Mutating an antibody Fv against a GP-PDE domain-containing protein

The starting design is an Fv, with heavy (HC) and light (LC) chains, modelled on a GP-PDE domain-containing protein from the Terrabacteria group.

Target: MPLISDNWMLHFRWMGDGPMPDDERMKLRGIVERAHRQGQRVRFWATPDAPGRARDAVWTEVLRAGVDYINTDDLGGLRQFLLQHDPAPSAPHR

Starting design: VH: QVQLQESGPGLVKPSETLSLTCSISGVDFDGYYWSWIRQSPGKGLEWIGYIFLKEFKWYNPSLKSRLTISVDTSKNQFSLKITSVTAADTAVYYCASINPSAYSMEVYWGQGTPVTVSS VL: EIVLTQSPATLSVSPGGRASLSCRASQSFVDSISWYQQKPGQAPRLVIYGDSHRTTDISPRFSGSRSGTDFNLTISRMQSGDFAVYFCQQVDFSDLTFGQGTKLEIK

Computed backbone of the complex, before any changes:
């Protein structure tokens, strides 16, 4: 199975308040890079999902790291975010 | 708060099935990881597997072919079965819950129950 | 497959002293290490997660750190309740391997 998927809070303390700590950003990039080298795709759940700065910050970091699916109950908000931050948007995932 | 208690036979014959139950109180199953861990003099601490209800199950690859973890939400219990046991399966078996949250990690363990595999 | 090697197997420290426990991974990995404390007759207790974050009610005398594949747990001003066996654990998606433990005992 090419998908690795887990609870964000098992792996990260940062929940989008303030800048992402450098060690956690490196962890996120490393997880995605390793998964892609092994032909796998990456999804996290339990990320912030209320509209606001925290959700946008997490979405920005996961998009930049190359996370394959963004888990959200607000597909309209994600679509608007992707149009503003990534002209070639990633596929939404519920 | 969260309380976990293992139960099951303490003696299992070789080639038979080890079967344990963890009884849970104080929380609902949703939102928690539920895990089995064992501890033996030969191998130390060894995770067996964990589940997140309705989403997925993760099993230790060395045990996967012999291993079943199942949940009965109506009884607030989850269980462990290991088939075709040998002396290498002799250990103290723990159930545990893992509750990650923003800025915190809580892990609650049962008391542990010793299981001996012997003729 | 990653192997965690803890050293030393036994570490003797006087009360009030400082302990440094080592955990070395056999290769680089991208996720994190947890540390567990276990006293005789008890289940293990999580003390550090995410390499360096203390759980609730764990004294700031406990400190976790990482340098490459080397991970350390440092305990300063050792108290009687700190003498126990300590295990490191790799936390990864499907790989939750434990080290074999370091026994921390009174000198």
């Amino acid at each position: 199975m090419p998908l690795i998927s887990d609870n964000w809070m098992l792996h990260f303390r940062w929940m989008g308040d303030g800048p992402m700590p450098d060690d956690e950003r490196m962890k996120l990039r490393g997880i995605v890079e390793r998964a892609h080298r092994q032909g796998q795709r990456v999804r996290f759940w339990a990320t912030p999902d209320a509209p606001g700065r925290a959700r946008d910050a997490v979405w920005t970091e996961v998009l930049r790291a190359g996370v394959d699916y963004i888990n959200t109950d607000d597909l309209g908000g994600l679509r608007q975010f992707l149009l503003q931050h990534d002209p070639a948007p990633s596929a939404p995932h519920r | 708060q969260v309380q976990l208690q293992e139960s099951g036979p303490g003696l299992v014959k070789p080639s038979e099935t080890l079967s344990l139950t963890c009884s849970i109180s104080g929380v609902d199953f949703d939102g928690y990881y539920w895990s089995w861990i064992r501890q033996s003099p030969g191998k130390g601490l060894e995770w067996i597997g964990y589940i997140f209800l309705k989403e997925f199950k993760w099993y230790n690859p060395s045990l996967k072919s012999r291993l079943t973890i199942s949940v009965d939400t109506s009884k607030n219990q989850f269980s462990l079965k290991i088939t075709s046991v040998t002396a290498a399966d002799t250990a103290v078996y723990y159930c545990a819950s893992i509750n990650p949250s923003a800025y915190s990690m809580e892990v609650y363990w049962g008391q542990g129950t010793p299981v001996t595999v012997s003729s | 497959e990653i192997v965690l090697t803890q050293s030393p197997a036994t570490l003797s420290v006087s009360p009030g002293g400082r302990a440094s426990l080592s955990c070395r991974a056999s290769q680089s990995f991208v996720d994190s290490i947890s540390w567990y404390q276990q006293k005789p007759g008890q289940a293990p207790r999580l003390v550090i997660y995410g390499d360096s974050h203390r759980t609730t009610d764990i004294s700031p005398r406990f400190s976790g750190s990482r340098s490459g594949t080397d991970f350390n747990l440092t305990i300063s001003r050792m108290q009687s309740g700190d003498f126990a066996v300590y295990f490191c654990q790799q936390v990864d998606f499907s790989d939750l391997t434990f080290g074999q433990g370091t026994k921390l005992e009174i000198k």

Numbering runs sequentially along each chain, and residues without HC or LC belong to the target. HC Y33, HC P100 and HC M105 gather around helical L10, while HC F52 and HC F56 rest on W45 in a strand. HC Y103, LC Y49 and LC H53 meet R13 in a loop. LC V30 and LC F93 cover I31, LC D31 hydrogen-bonds to H11, and LC D92 pairs with R34.

Each effect comes from comparing computed models, so neither structures nor outcomes are measured. Every mutant is built on and judged against the reference, the best design so far.

1. Is HC Y33I predicted to enhance affinity, reduce it or be neutral? Result: Reduce it sharply. In CDR-H1, the tyrosine hydrogen-bonds to D6 and the N7 backbone and lies against N7 and L10. Isoleucine lacks both ring and hydroxyl, which may explain why no reliable pose emerges.

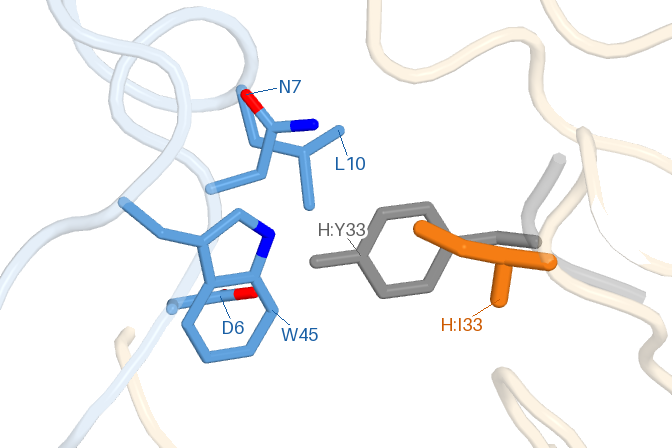
HC Y33I overlaid on the reference pose near D6, N7 and L10, with the old side chain gray, the new one orange and target residues blue. In every panel, a dashed line is a polar contact in that particular model; the discussion ignores those that don't recur across predictions.

2. Does HC P100F + HC Y103Q at least match the reference's predicted affinity? Result: No, it falls far short. In CDR-H3, the proline nestles against M9 and L10, and the tyrosine against R13. The mutant cannot be placed confidently; added bulk at one site or a lost ring at the other could be responsible.

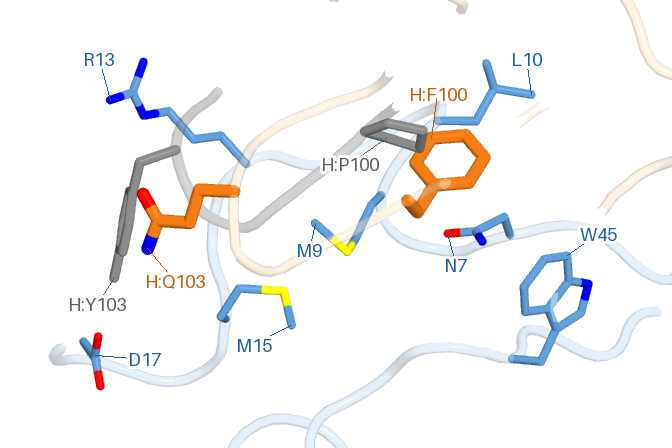
HC P100F + HC Y103Q with target M9, L10 and R13.

3. Is the computed effect of HC F52Y on affinity enhancing, neutral or detrimental? Result: Enhancing. This CDR-H2 ring lies against W45 before and after. The added hydroxyl gains no evident partner, so the contacts leave the improvement unexplained. This mutant becomes the reference.

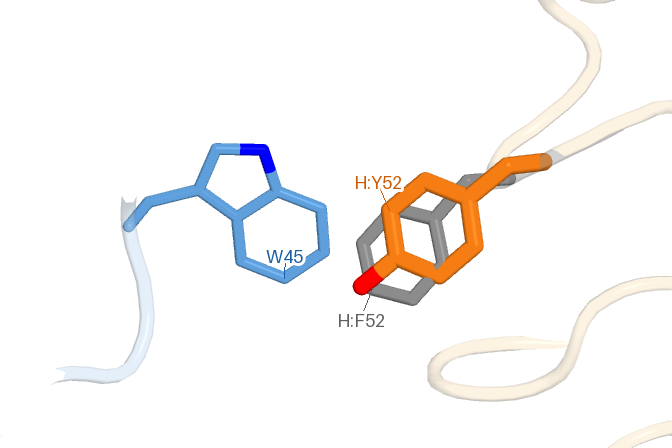
HC F52Y beside target W45.

4. Is HC I98V + HC Y103R modelled as a weaker or stronger partner? Result: Much weaker, it appears, with no dependable pose. HC I98 in CDR-H3 only grazes L10. Arginine at HC 103 would put a positive charge beside R13, a plausible but untested cause.

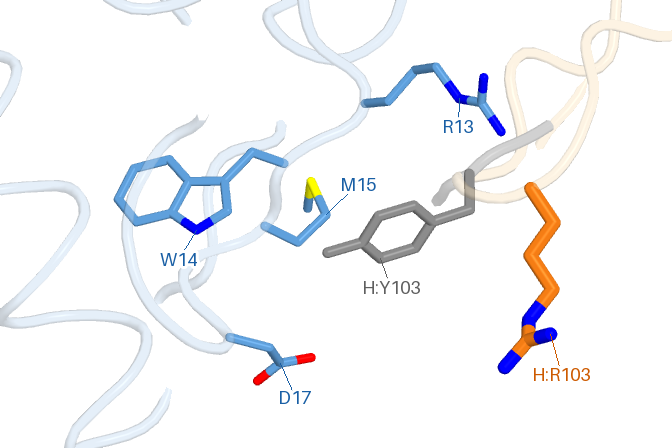
HC Y103R with target R13, M15 and D17.

5. Does HC Y33L + HC I98Y retain less predicted affinity than the reference? Result: Yes, far less, and its placement is uncertain. Leucine cannot supply the tyrosine's hydrogen bond to D6, and the larger HC 98 may crowd the region near L10.

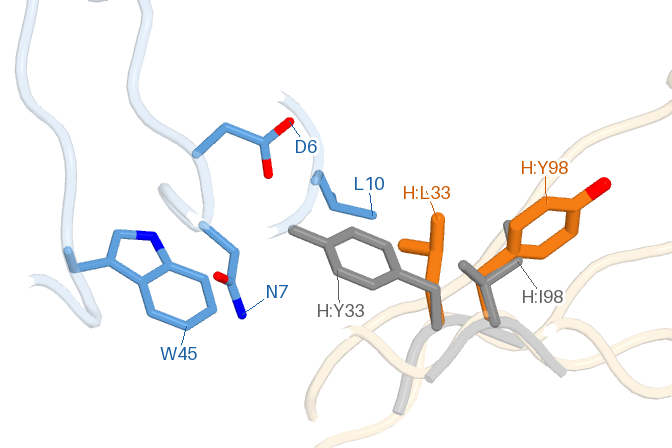
HC Y33L + HC I98Y overlaid on the reference pose near D6, N7 and L10.

6. Would you expect HC Y103F + HC S104N to help engagement? Result: No, it should hinder it severely. The ring against R13 loses its hydroxyl, while its neighbour, which only brushes R13, grows. Without a trustworthy pose or single mutants, the two effects cannot be separated.

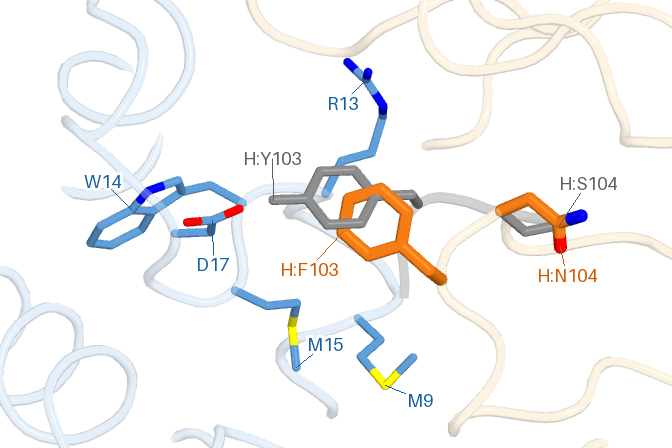
HC Y103F + HC S104N with target R13, M15 and D17.

7. How would you class the predicted effect of HC W58N + LC H53Y? Result: Affinity-enhancing. HC 58 in CDR-H2 has no lasting target contact either way. In CDR-L2, tyrosine stays against R13 but gives up histidine's hydrogen bond to it. HC Y103 and LC Y49 also lose hydrogen bonds to R13, while HC Y33 regains one to the N7 backbone. These shifts do not clearly explain the gain. Both mutations join the reference.

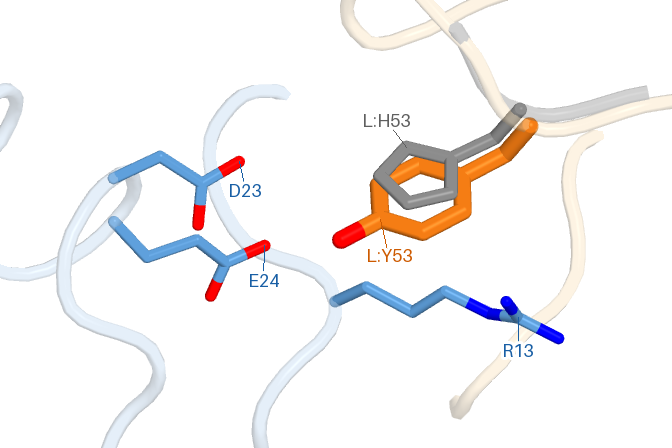
LC H53Y with target R13, D23 and E24.

8. Does LC V91H clear the bar set by the reference's predicted affinity? Result: No, it falls short. The CDR-L3 valine has no steady contact here. Histidine reaches L10, but HC Y103 loses its packing on M15. A larger, polar ring may suit the hydrophobic L10 poorly.

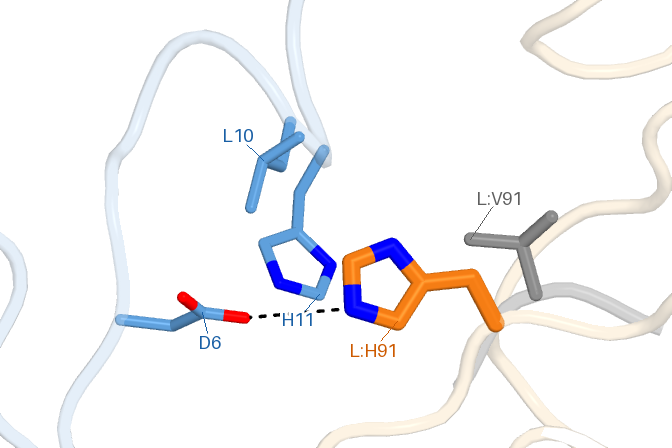
LC V91H with target D6, L10 and H11.

9. Is LC S32D + LC F93L predicted to be enhancing, neutral or detrimental? Result: Strongly detrimental, with no convincing pose. LC S32 in CDR-L1 scarcely meets K27, whereas LC F93 in CDR-L3 sits among I4, D6, H11, I31 and F44. Leucine may underfill that largely hydrophobic site, though the new charge could contribute.

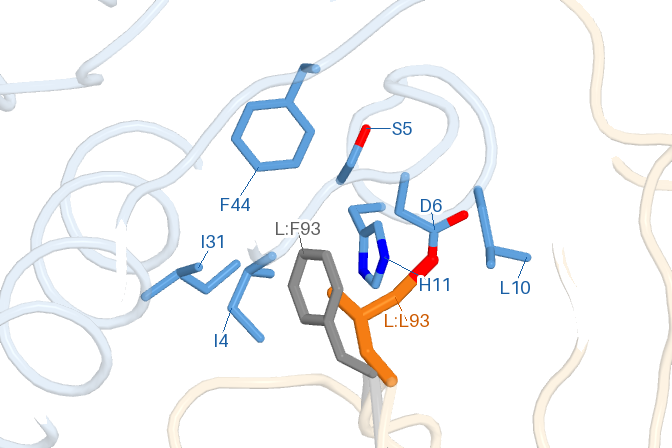
LC F93L with target I4, H11, I31 and F44.

10. Does HC Y103G + LC D92E make a weaker or stronger partner in the model? Result: Weaker, it appears. HC Y103 now lies along R13 and M15 and hydrogen-bonds to D17; glycine keeps only a faint touch on R13, which LC Y49 now packs against. LC 92 keeps its salt bridge to R34. The missing tyrosine is a plausible cost, but is not isolated.

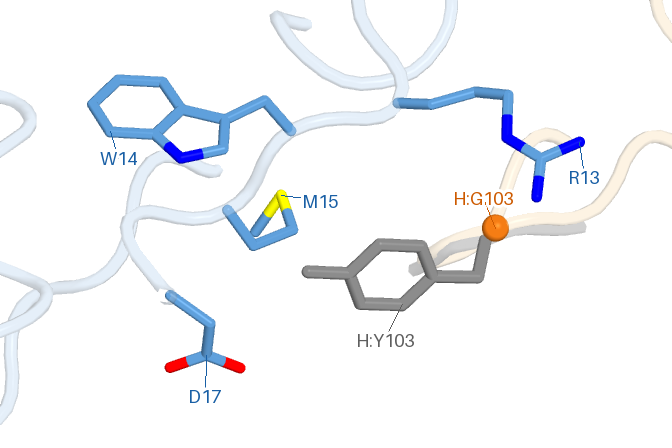
HC Y103G with target R13, M15 and D17.

11. Is LC V30E + LC Y53L expected to hold less affinity than the reference? Result: Yes, much less, and no pose is well supported. The CDR-L1 valine fits against G30, I31 and R34 on a helix, where a charge may be hard to bury. Leucine also removes a ring from R13.

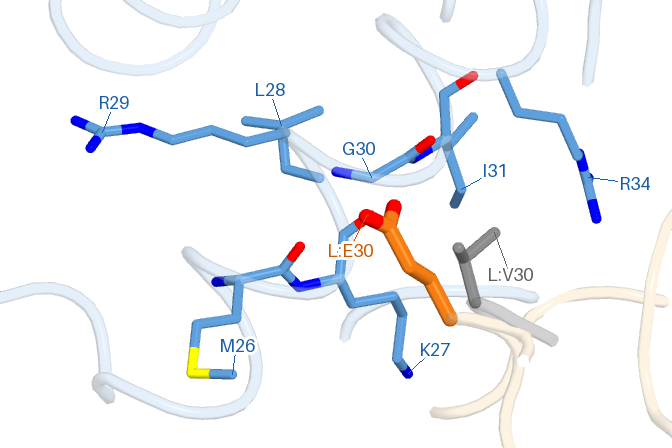
LC V30E overlaid on the reference pose near G30, I31 and R34.

12. Should HC F56K + LC S94G help the binder engage the target? Result: Yes, it is predicted to help. HC F56 in CDR-H2 no longer makes steady contact, whereas lysine forms a salt bridge with D6 and a hydrogen bond to the S5 backbone. LC 94 in CDR-L3 stays clear of the target, and LC V91 gains packing on L10. The charge pairing is an attractive explanation, although glycine may contribute. Both mutations are carried forward.

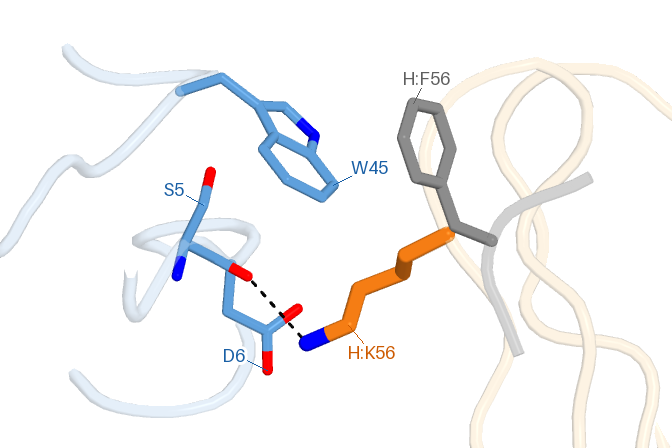
HC F56K with target S5, D6 and W45.

13. Is HC Y33I + LC D95S computed to be affinity-enhancing, affinity-reducing or neutral? Result: Affinity-reducing. Isoleucine still touches N7 and L10 but cannot hydrogen-bond to D6; LC 95 in CDR-L3 makes no steady contact either way. HC Y50 picks up D6, L10 and W45, yet HC P100 and HC M105 lose L10, and HC K56 loses its bond to S5. The compensation seems incomplete.

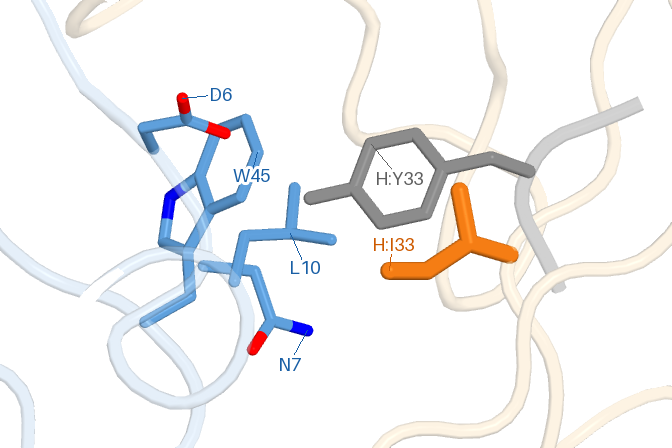
HC Y33I with target D6, N7, L10 and W45.

14. Is HC I98H + LC F93L predicted to bind at least as well as the reference? Result: No, it falls well below, without a credible pose. Histidine brings polarity to the edge of L10, and leucine again replaces the ring beside I4, I31 and F44. Two poor mutants sharing LC F93L cast suspicion on it without isolating it.

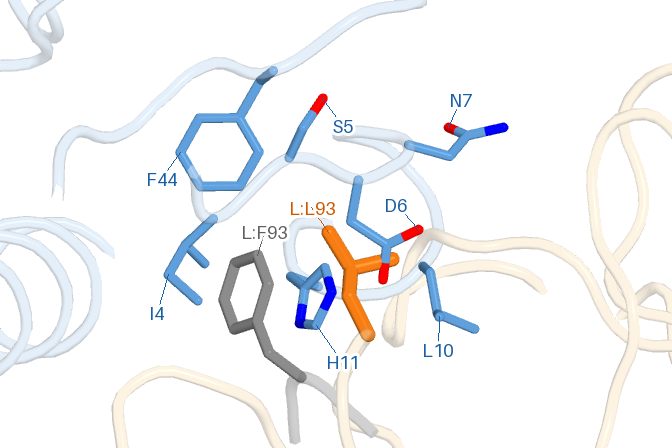
LC F93L overlaid on the reference pose near I4, H11 and F44.

15. Does HC P100N enhance, preserve or harm modelled affinity? Result: It harms it greatly, leaving the pose unresolved. Proline offers M9 and L10 a compact nonpolar surface and restrains CDR-H3. Asparagine, like phenylalanine earlier, probably cannot do both.

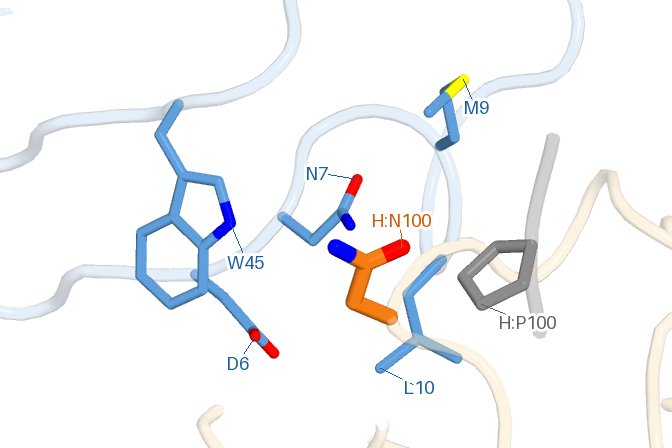
HC P100N overlaid on the reference pose near M9 and L10.

16. Is HC Y33F + LC S32L a weaker or stronger predicted partner? Result: Far weaker, it appears, with no secure placement. Phenylalanine keeps the ring but lacks the hydroxyl for D6, as does every replacement tried here. Added bulk near K27 from LC S32L may also matter.

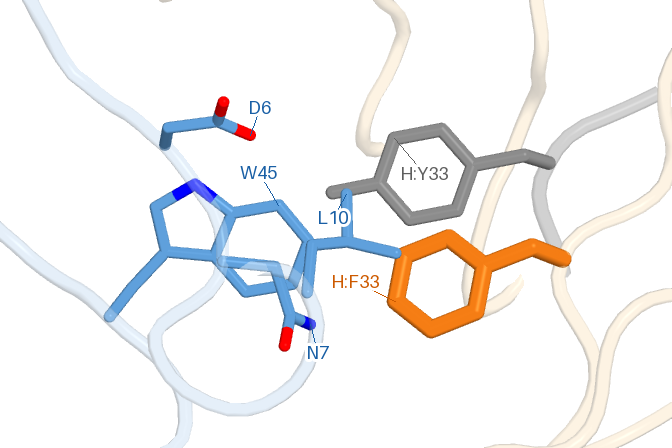
HC Y33F with target D6, N7 and L10.

17. Does LC D92E retain less computed affinity than the reference? Result: Yes, far less. This CDR-L3 residue keeps its salt bridge with R34, but LC V30 loses its packing on that arginine. The longer side chain may disturb the local fit, though the contacts hardly explain so large a drop.

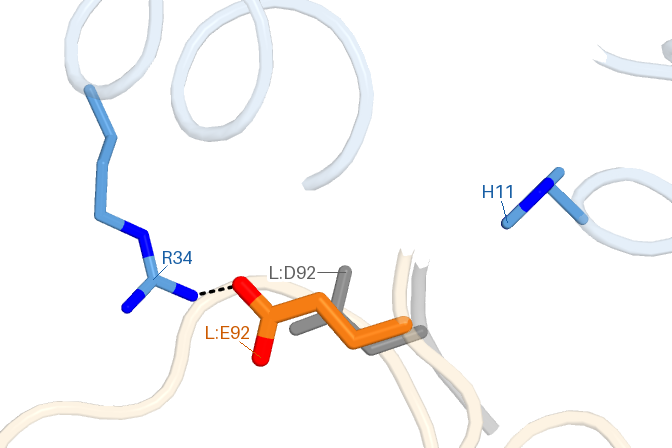
LC D92E with target H11 and R34.

The best design is the mutant from trial 12, carrying HC F52Y + HC F56K + HC W58N + LC H53Y + LC S94G. It is predicted to bind far better than the start, with a confidently modelled interface.

Final design: VH: QVQLQESGPGLVKPSETLSLTCSISGVDFDGYYWSWIRQSPGKGLEWIGYIYLKEKKNYNPSLKSRLTISVDTSKNQFSLKITSVTAADTAVYYCASINPSAYSMEVYWGQGTPVTVSS VL: EIVLTQSPATLSVSPGGRASLSCRASQSFVDSISWYQQKPGQAPRLVIYGDSYRTTDISPRFSGSRSGTDFNLTISRMQSGDFAVYFCQQVDFGDLTFGQGTKLEIK

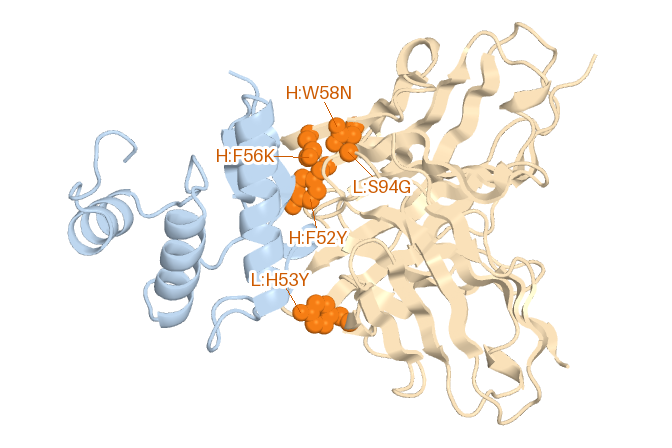
The final complex, with the target pale blue, the binder pale orange and side chains that differ from the start as orange spheres.

The predictions favor nonpolar cover for the target's hydrophobic patches: proline at HC 100 on M9 and L10, supported by HC M105 and LC V91, and phenylalanine at LC 93 and valine at LC 30 around I31. They favor tyrosines at HC 33 for D6, HC 52 for W45, HC 103 for R13, M15 and D17, and LC 53 for R13 and, in the final model, E24. Lysine at HC 56 complements D6, and aspartate at LC 92 suits R34. The changes to avoid are replacing HC Y33 or HC P100, putting histidine at LC 91 and lengthening LC D92. Replacing HC Y103, LC V30 or LC F93 also looks costly, though that evidence comes only from double mutants.